Interviewer: The target is the bacterial ATP-dependent Clp protease adapter protein ClpS: MPNHRLSSTDVRPAEVVDSGTDVAPDTDRPWIVLVWNDPINLMSYVTLVLQKLFGYSLEKATELMLDVHNKGRAVVSSGTREHAEFDVYRLHEHGLWATMQREDT

The starting nanobody, numbered sequentially, is: QVQLVESGGGLVQPGGSLRLSCAASGFTISDAFMYWVRQAPGKGPEWLSHMLPTSGYKKYTDSVKGRFTISRDNAKNTLYLQMNSLKPDDTAVYYCVAKLVTGPEPQYWGQGTQVTVSS

Computed backbone of the complex, before any changes:
């Protein structure tokens, strides 16, 4: 049963080889990081920060920046809680308005 | 509702020490970016120190590094600033600030506590 792309492969239940202490983290619900529209920041600056912090191409960073301005926000990364917290921290250090939330429906 | 209440300010002589407290309610402080900010008369706000939520990583501005220590007590839901070797230039209103990791609200500020360093 294990297929890795969208779901665990199918052998996971059978890995009861040893004690299934299922304190296993519910870590497959990622946290998303959002950048919000802030009229103080120049559009070119937002684009530059997204490239610097996340390694986006100019085209992708521009697309995300336009989402910020046109839709009020954009998802700029996702990951574990601690990873998302670090991304929010770096965005704040660059003067951007950023938050995080669980990715849920 | 989110509230932040600072205490522990007062008058102190140069070289003295104070410990500021910030009691938080309406959220768990280990779920927020927590900051100490001060504002001296006629100056803009100076962001002194912060703690990251999960890791508790601490950072300080150069003007207070080595003299001030940020900490938190999660059981009391309280943030602290230990201030040592105080100087007249440290005279300001000190604010506790929280940026919650969730929600669209940008940040919450306490009412501030006055610290005066004077002979």
């Amino acid at each position: 049963m294990p297929n890795h792309r969208l779901s665990s492969t199918d052998v996971r239940p059978a890995e009861v080889v040893d004690s299934g202490t299922d304190v296993a983290p519910d870590t497959d619900r990622p946290w998303i990081v959002l950048v919000w529209n802030d009229p103080i920041n120049l559009m070119s600056y937002v684009t530059l920060v997204l490239q610097k912090l996340f390694g986006y191409s100019l085209e992708k960073a521009t697309e995300l920046m336009l989402d910020v301005h046109n839709k009020g926000r954009a998802v700029v990364s996702s990951g574990t809680r601690e990873h998302a917290e670090f991304d929010v921290y770096r965005l704040h250090e660059h003067g951007l308005w950023a938050t995080m939330q669980r990715e849920d429906t | 509702q989110v509230q932040l209440v600072e205490s522990g300010g007062g008058l102190v002589q140069p070289g003295g020490s104070l410990r500021l407290s910030c009691a938080a309610s309406g959220f768990t402080i280990s779920d927020a970016f927590m900051y100490w900010v001060r504002q001296a008369p006629g100056k803009g706000p100076e962001w002194l120190s912060h703690m990251l939520p999960t890791s508790g990583y601490k950072k300080y501005t150069d003007s207070v590094k080595g003299r001030f220590t940020i900490s938190r007590d999660n059981a009391k839901n309280t943030l602290y600033l230990q201030m040592n070797s105080l100087k007249p230039d440290d005279t300001a209103v000190y604010y506790c600030v929280a940026k919650l990791v969730t929600g669209p609200e940008p940040q919450y500020w306490g009412q501030g506590t006055q610290v005066t360093v004077s002979s």

Designer: All structures and binding effects here are computed predictions, not experimental findings.

Interviewer: Does changing the binder's Tyr35 to Leu, in CDR1, bring stronger predicted binding than the starting design's?

Designer: The start has no reliable pose, so Tyr35 has no known partners. And no, predicted binding weakens. The mutant's placement is uncertain too, leaving no contacts to explain why.

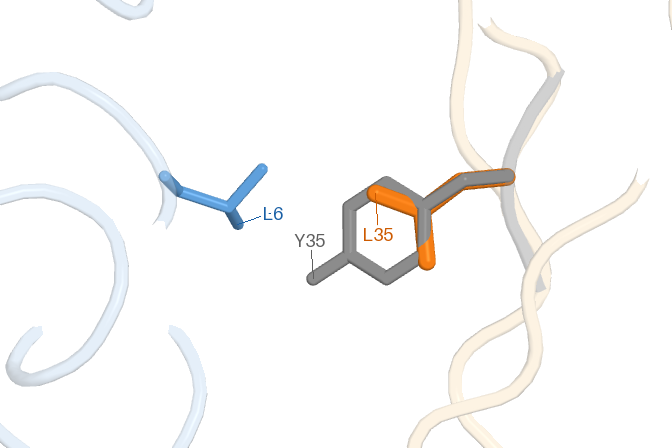
Tyr35 to Leu near target Leu6, with the old binder overlaid on the new pose, the old side chain gray, the new orange and target residues blue. Dashes in these pictures mark polar contacts in a single prediction; some don't hold up in repeat predictions, and the text doesn't count them.

Interviewer: Is the Tyr35 to Arg mutant predicted to bind worse than the incumbent, our best design so far?

Designer: No, it is about equivalent. The long, positively charged side chain finds no lasting partner on the target, and we keep the starting design.

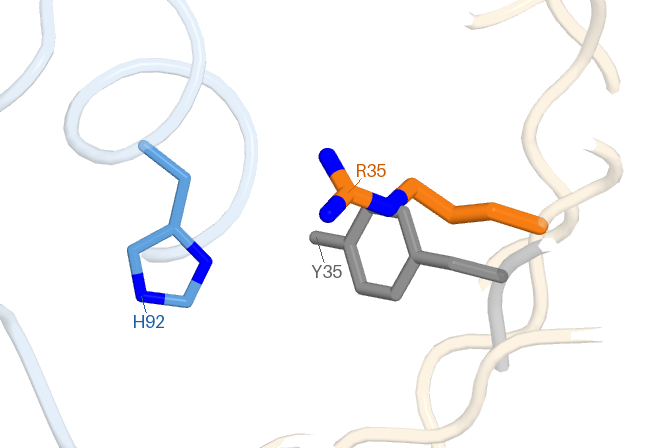
Tyr35 to Arg, with target His92.

Interviewer: Take Ser55 to Gly and Tyr57 to Ser in CDR2, with Gly103 to Ala in CDR3. Do they push affinity up or down?

Designer: Down, in the prediction. Neither design settles into a trustworthy pose, and I can't single out one mutation.

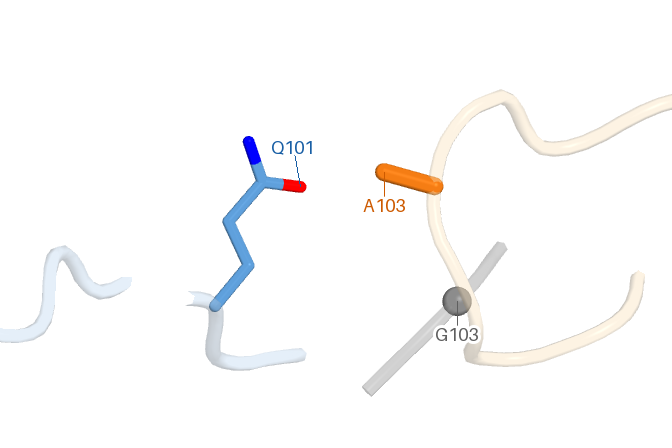
Gly103 to Ala, with target Gln101.

Interviewer: Can you tell me whether Asp31 to Leu, Leu52 to Ser and Pro104 to Arg, one in each binding loop, improve or worsen binding?

Designer: Together they worsen predicted binding. Again there are no dependable contacts before or after to supply a reason. The start remains the incumbent.

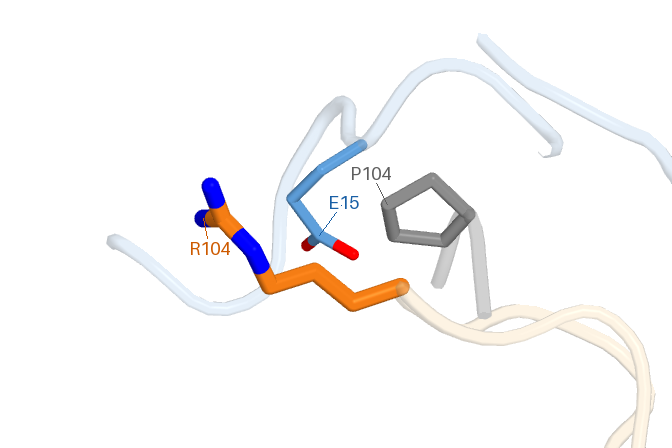
Pro104 to Arg near target Glu15, with the old binder overlaid on the new pose.

Interviewer: Suppose I say that Phe33 to Trp, in CDR1, would impair recognition of the target. True?

Designer: Not true; predicted recognition improves, and a defined pose appears. Trp33 lies against the target's Glu85 and Val88, on a helix, and Met100, on a strand. It also hydrogen-bonds to the Glu85 backbone. The larger ring, with an NH donor that Phe lacks, may help anchor this version of the binder. This becomes the incumbent.

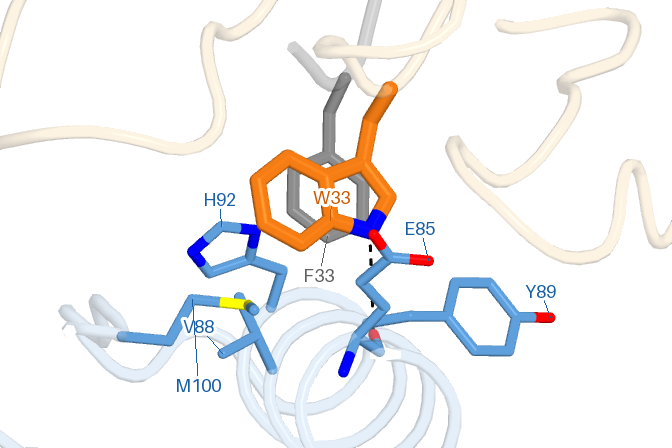
Phe33 to Trp, with target Glu85, Val88, Tyr89, His92 and Met100.

Interviewer: Next come Thr54 to Ser, Val101 to Ile and Gly103 to Asn. Thr54 hydrogen-bonds to target Arg81 and Glu85, Val101 rests on target Trp31 and Met100, and Gly103 grazes target Thr99. Does binding strengthen?

Designer: No, it is predicted to weaken, and the pose becomes uncertain. With CDR2 and CDR3 altered together, this mutant alone can't tell us which matters.

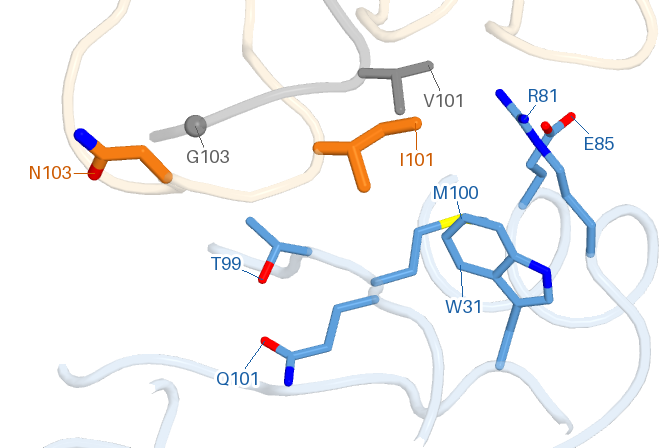
Val101 to Ile and Gly103 to Asn, with target Trp31, Arg81, Glu85, Thr99, Met100 and Gln101.

Interviewer: In CDR2, Leu52 sits against target Phe86 and Tyr89, Ser55 meets target Glu82, and Tyr57 brushes Tyr89. Is a mutant with Leu52 to Pro, Ser55 to Gln and Tyr57 to Arg a worse binder?

Designer: Yes, it is modelled as worse, with no reliable placement. Proline could distort the loop and remove hydrophobic contact, though the other mutations may contribute.

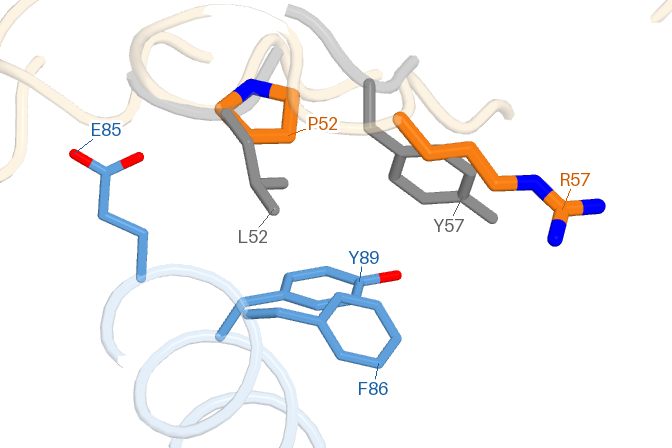
Tyr57 to Arg and Leu52 to Pro, overlaid on the earlier pose, with target Glu85, Phe86 and Tyr89.

Interviewer: I'd welcome your opinion on Thr54 to Ser alone, where Thr bonds to target Arg81 and Glu85. Does affinity go up or down?

Designer: Predicted affinity goes down, and the pose is no longer dependable. Serine keeps the hydroxyl but lacks the methyl group, which may help hold the loop in shape in this particular design.

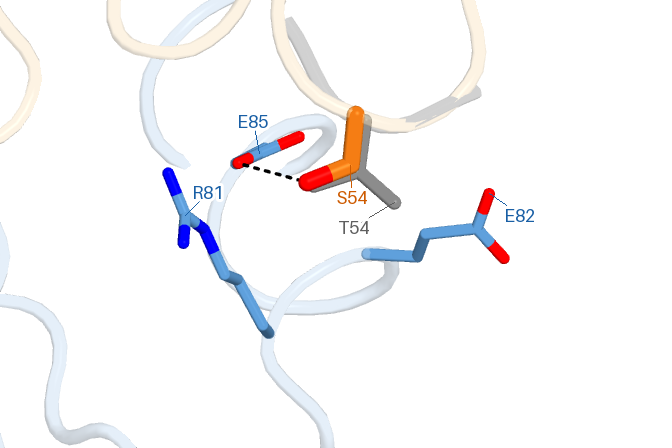
Thr54 to Ser, with target Arg81, Glu82 and Glu85.

Interviewer: Does Leu52 to Ser, changing the residue that rests on target Phe86 and Tyr89, improve or worsen binding?

Designer: It worsens predicted binding greatly, and no convincing pose survives. A small polar side chain probably can't cover those aromatic rings as leucine does. The Trp33 design stays the incumbent.

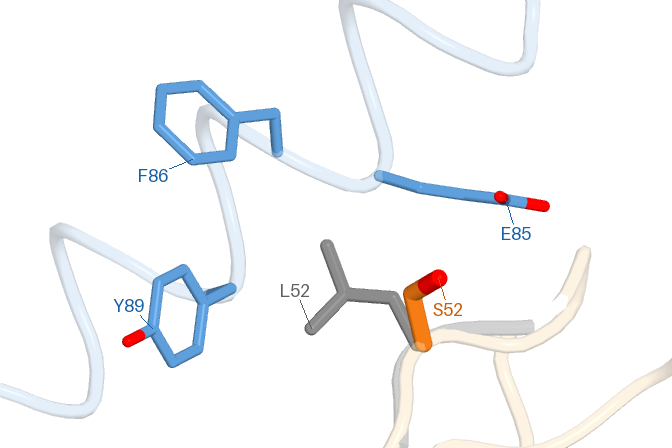
Leu52 to Ser, overlaid on the earlier pose, with target Glu85, Phe86 and Tyr89.

Interviewer: His50 touches and hydrogen-bonds to target Tyr89, Thr54 bonds to target Arg81 and Glu85, and Gly56 has no regular partner. His50 to Met, Thr54 to Ser and Gly56 to Asp would impair recognition. True?

Designer: Not true; the model shows better recognition, and all three carry forward. Met50 leans on Tyr89 without the hydrogen bond. Ser54 keeps the side-chain and backbone bonds to Glu85 but now simply rests against Arg81, while Asp56 makes no consistent contact. The binder's Trp33 gains target Tyr89 and His92, and its Leu52 gains Glu85, suggesting a snugger fit along the helix. Since Ser54 alone was unfavorable, Met50, Asp56 or both apparently compensate for it or change its effect.

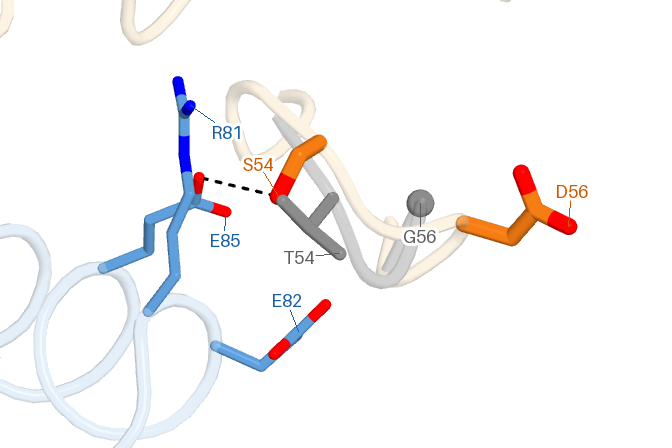
Thr54 to Ser and Gly56 to Asp, with target Arg81, Glu82 and Glu85.

Interviewer: With Ser54 now lodged against target Arg81 and Glu85, does Ser54 to Phe bring stronger binding?

Designer: No, predicted binding weakens sharply, and the binder has no clear placement. Phenylalanine has no hydroxyl to offer Glu85, and its ring is probably too bulky for this charged spot.

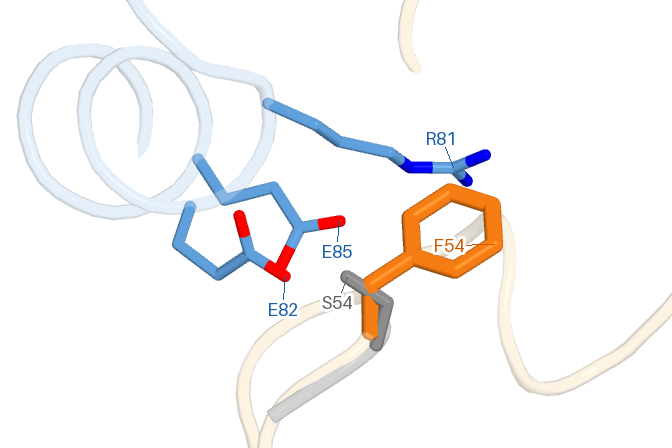
Ser54 to Phe, overlaid on the earlier pose, with target Arg81, Glu82 and Glu85.

Interviewer: The binder's Val101 contacts target Met100 and shares a backbone hydrogen bond with it. Is the Val101 to Ile mutant worse than the incumbent?

Designer: No, it is predicted to be better, and becomes the incumbent. Ile101 still lies against Met100, though the backbone bond isn't evident here and the binder's Pro104 loses touch with target Trp36. The contacts don't explain the gain, but an extra carbon may fill the hydrophobic space better. This mutation was part of an unfavorable trio earlier, so a group's result needn't apply to each member.

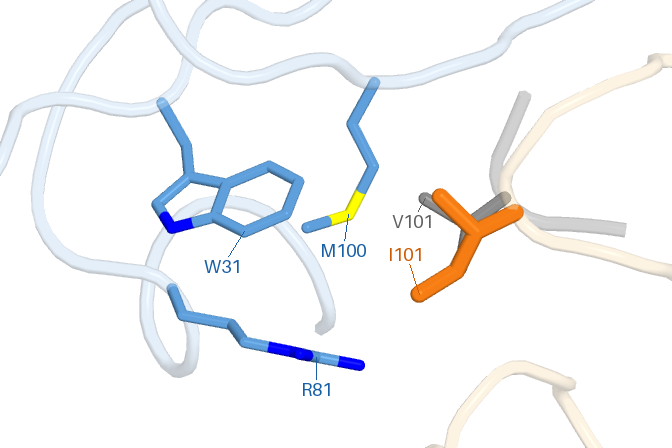
Val101 to Ile, with target Trp31, Arg81 and Met100.

Interviewer: Trp33 now touches target Glu85, Val88, Tyr89, His92 and Met100, and bonds to the Glu85 backbone. Does Trp33 to Phe push affinity up or down?

Designer: Up, by the prediction, so we keep it. Phe33 retains the helix contacts but gives up Met100 and the hydrogen bond. The binder's Ile101 gains target Trp31, while its Leu52 and Ser54 come away from Glu85 and Arg81 respectively. With CDR2 and CDR3 changed, the smaller ring may let Ile101 settle in better. The preferred ring evidently depends on the rest of the binder.

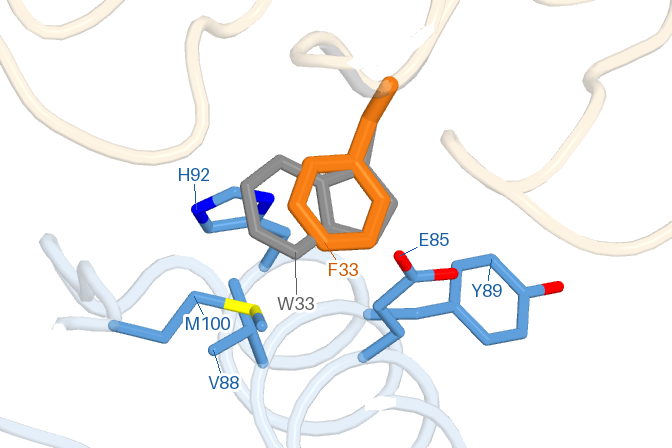
Trp33 to Phe, with the old binder overlaid on the new pose, and target Glu85, Val88, Tyr89, His92 and Met100.

Interviewer: Tyr35 just grazes target Tyr89, His92 and Glu93, Leu52 rests on Tyr89, and Thr102 meets target Val16 and Thr99. Do Tyr35 to Arg, Leu52 to Phe and Thr102 to His improve or worsen binding?

Designer: They worsen it greatly in the model, leaving the pose unresolved. Larger side chains at 52 and 102 might crowd the interface. Arg35 was neutral earlier, but in a design without a reliable pose, so I can't clear it here.

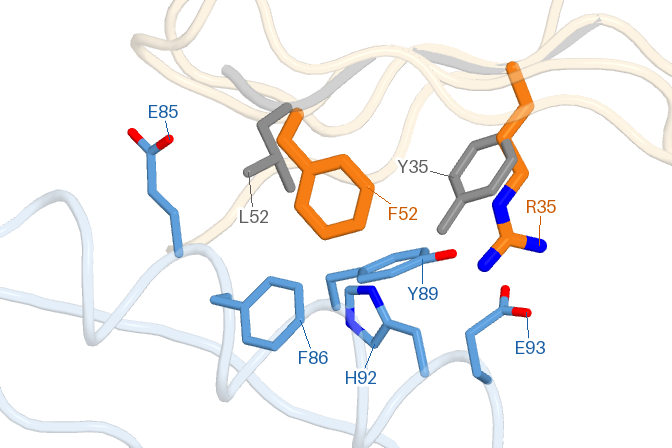
Leu52 to Phe and Tyr35 to Arg, overlaid on the earlier pose, with target Glu85, Phe86, Tyr89, His92 and Glu93.

Interviewer: Tyr35 to Asp alone, at that same light contact with target Tyr89, His92 and Glu93, would impair recognition. True?

Designer: True, predicted recognition is badly impaired. Asp35 holds no lasting contact, although the binder's Leu52 regains target Glu85 and its Ser54 regains target Arg81. A negative charge near Glu93 may be repelled. Since Leu also did worse in the starting design, tyrosine may additionally support the binder's own loops.

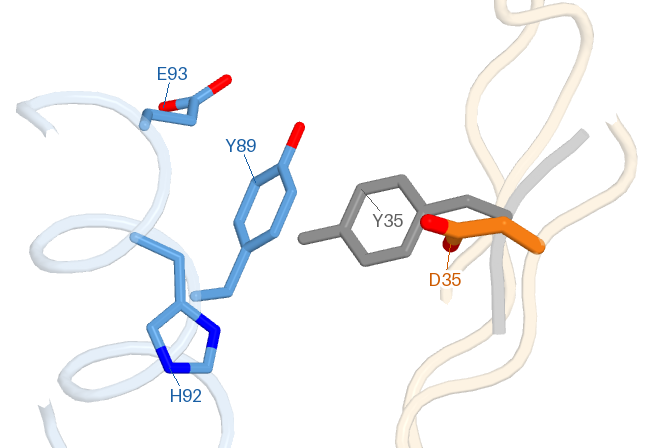
Tyr35 to Asp, with target Tyr89, His92 and Glu93.

Interviewer: Phe33 nestles among target Glu85, Val88, Tyr89 and His92. Does Phe33 to His bring stronger binding than the incumbent's?

Designer: No, predicted binding is far weaker. His33 hydrogen-bonds to the Glu85 backbone and touches Val88 and Tyr89, but no longer lies against Glu85 or His92. The binder's Ser54 gains a bond to target Arg81 and contact with Glu82, while its Ile101 loses target Trp31. Both Trp and His form that backbone bond, yet Phe beats each in this setting, so hydrophobic fit seems to matter more.

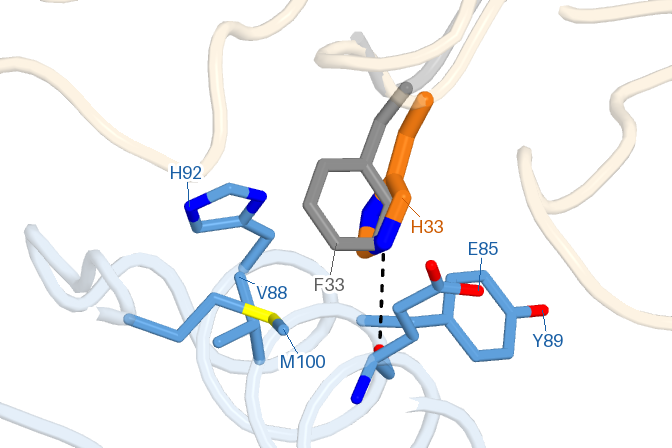
Phe33 to His, with target Glu85, Val88, Tyr89, His92 and Met100.

Interviewer: Which design comes out best overall?

Designer: The one carrying His50 to Met, Thr54 to Ser, Gly56 to Asp and Val101 to Ile, with Phe33 restored. It has a well-defined modelled interface and is predicted to bind far better than the start: QVQLVESGGGLVQPGGSLRLSCAASGFTISDAFMYWVRQAPGKGPEWLSMMLPSSDYKKYTDSVKGRFTISRDNAKNTLYLQMNSLKPDDTAVYYCVAKLITGPEPQYWGQGTQVTVSS

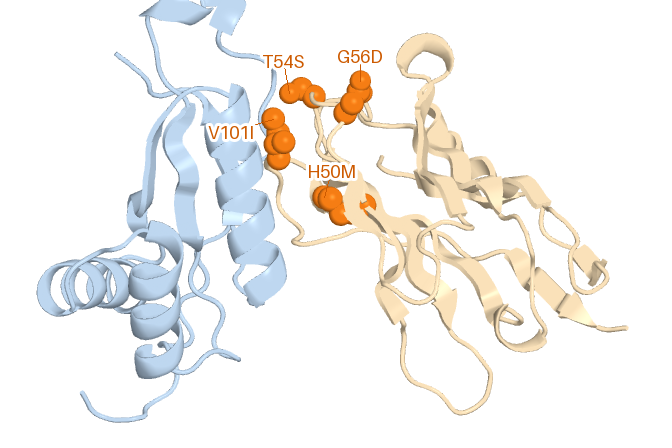
The final complex, target pale blue and binder pale orange, with side chains that differ from the start as orange spheres.

Interviewer: What does this target want from a binder?

Designer: The predictions favor hydrophobic cover for the target helix bearing Glu85, Val88, Tyr89 and His92. The binder supplies Phe33 at the center, with Met50, Leu52 and Tyr57 around target Tyr89. At the charged end, they favor a small hydroxyl residue at binder position 54 bonding to target Glu85, while the binder's Asp31 forms a salt bridge with target Arg81.

In CDR3, they favor a branched hydrophobic residue, Ile101, against target Trp31 and Met100; in the final model it also bonds to Met100 backbone to backbone. The binder's Thr102, Pro104 and Pro106 extend the contact to target Val16, Glu15 and Trp97 respectively, though none was varied alone.

On the binder, they argue against His at 33, Asp in place of Tyr35, a small polar residue at 52 and a bulky ring at 54. They also favor judging mutations in context, since the preferred ring at 33 reverses as the other loops change.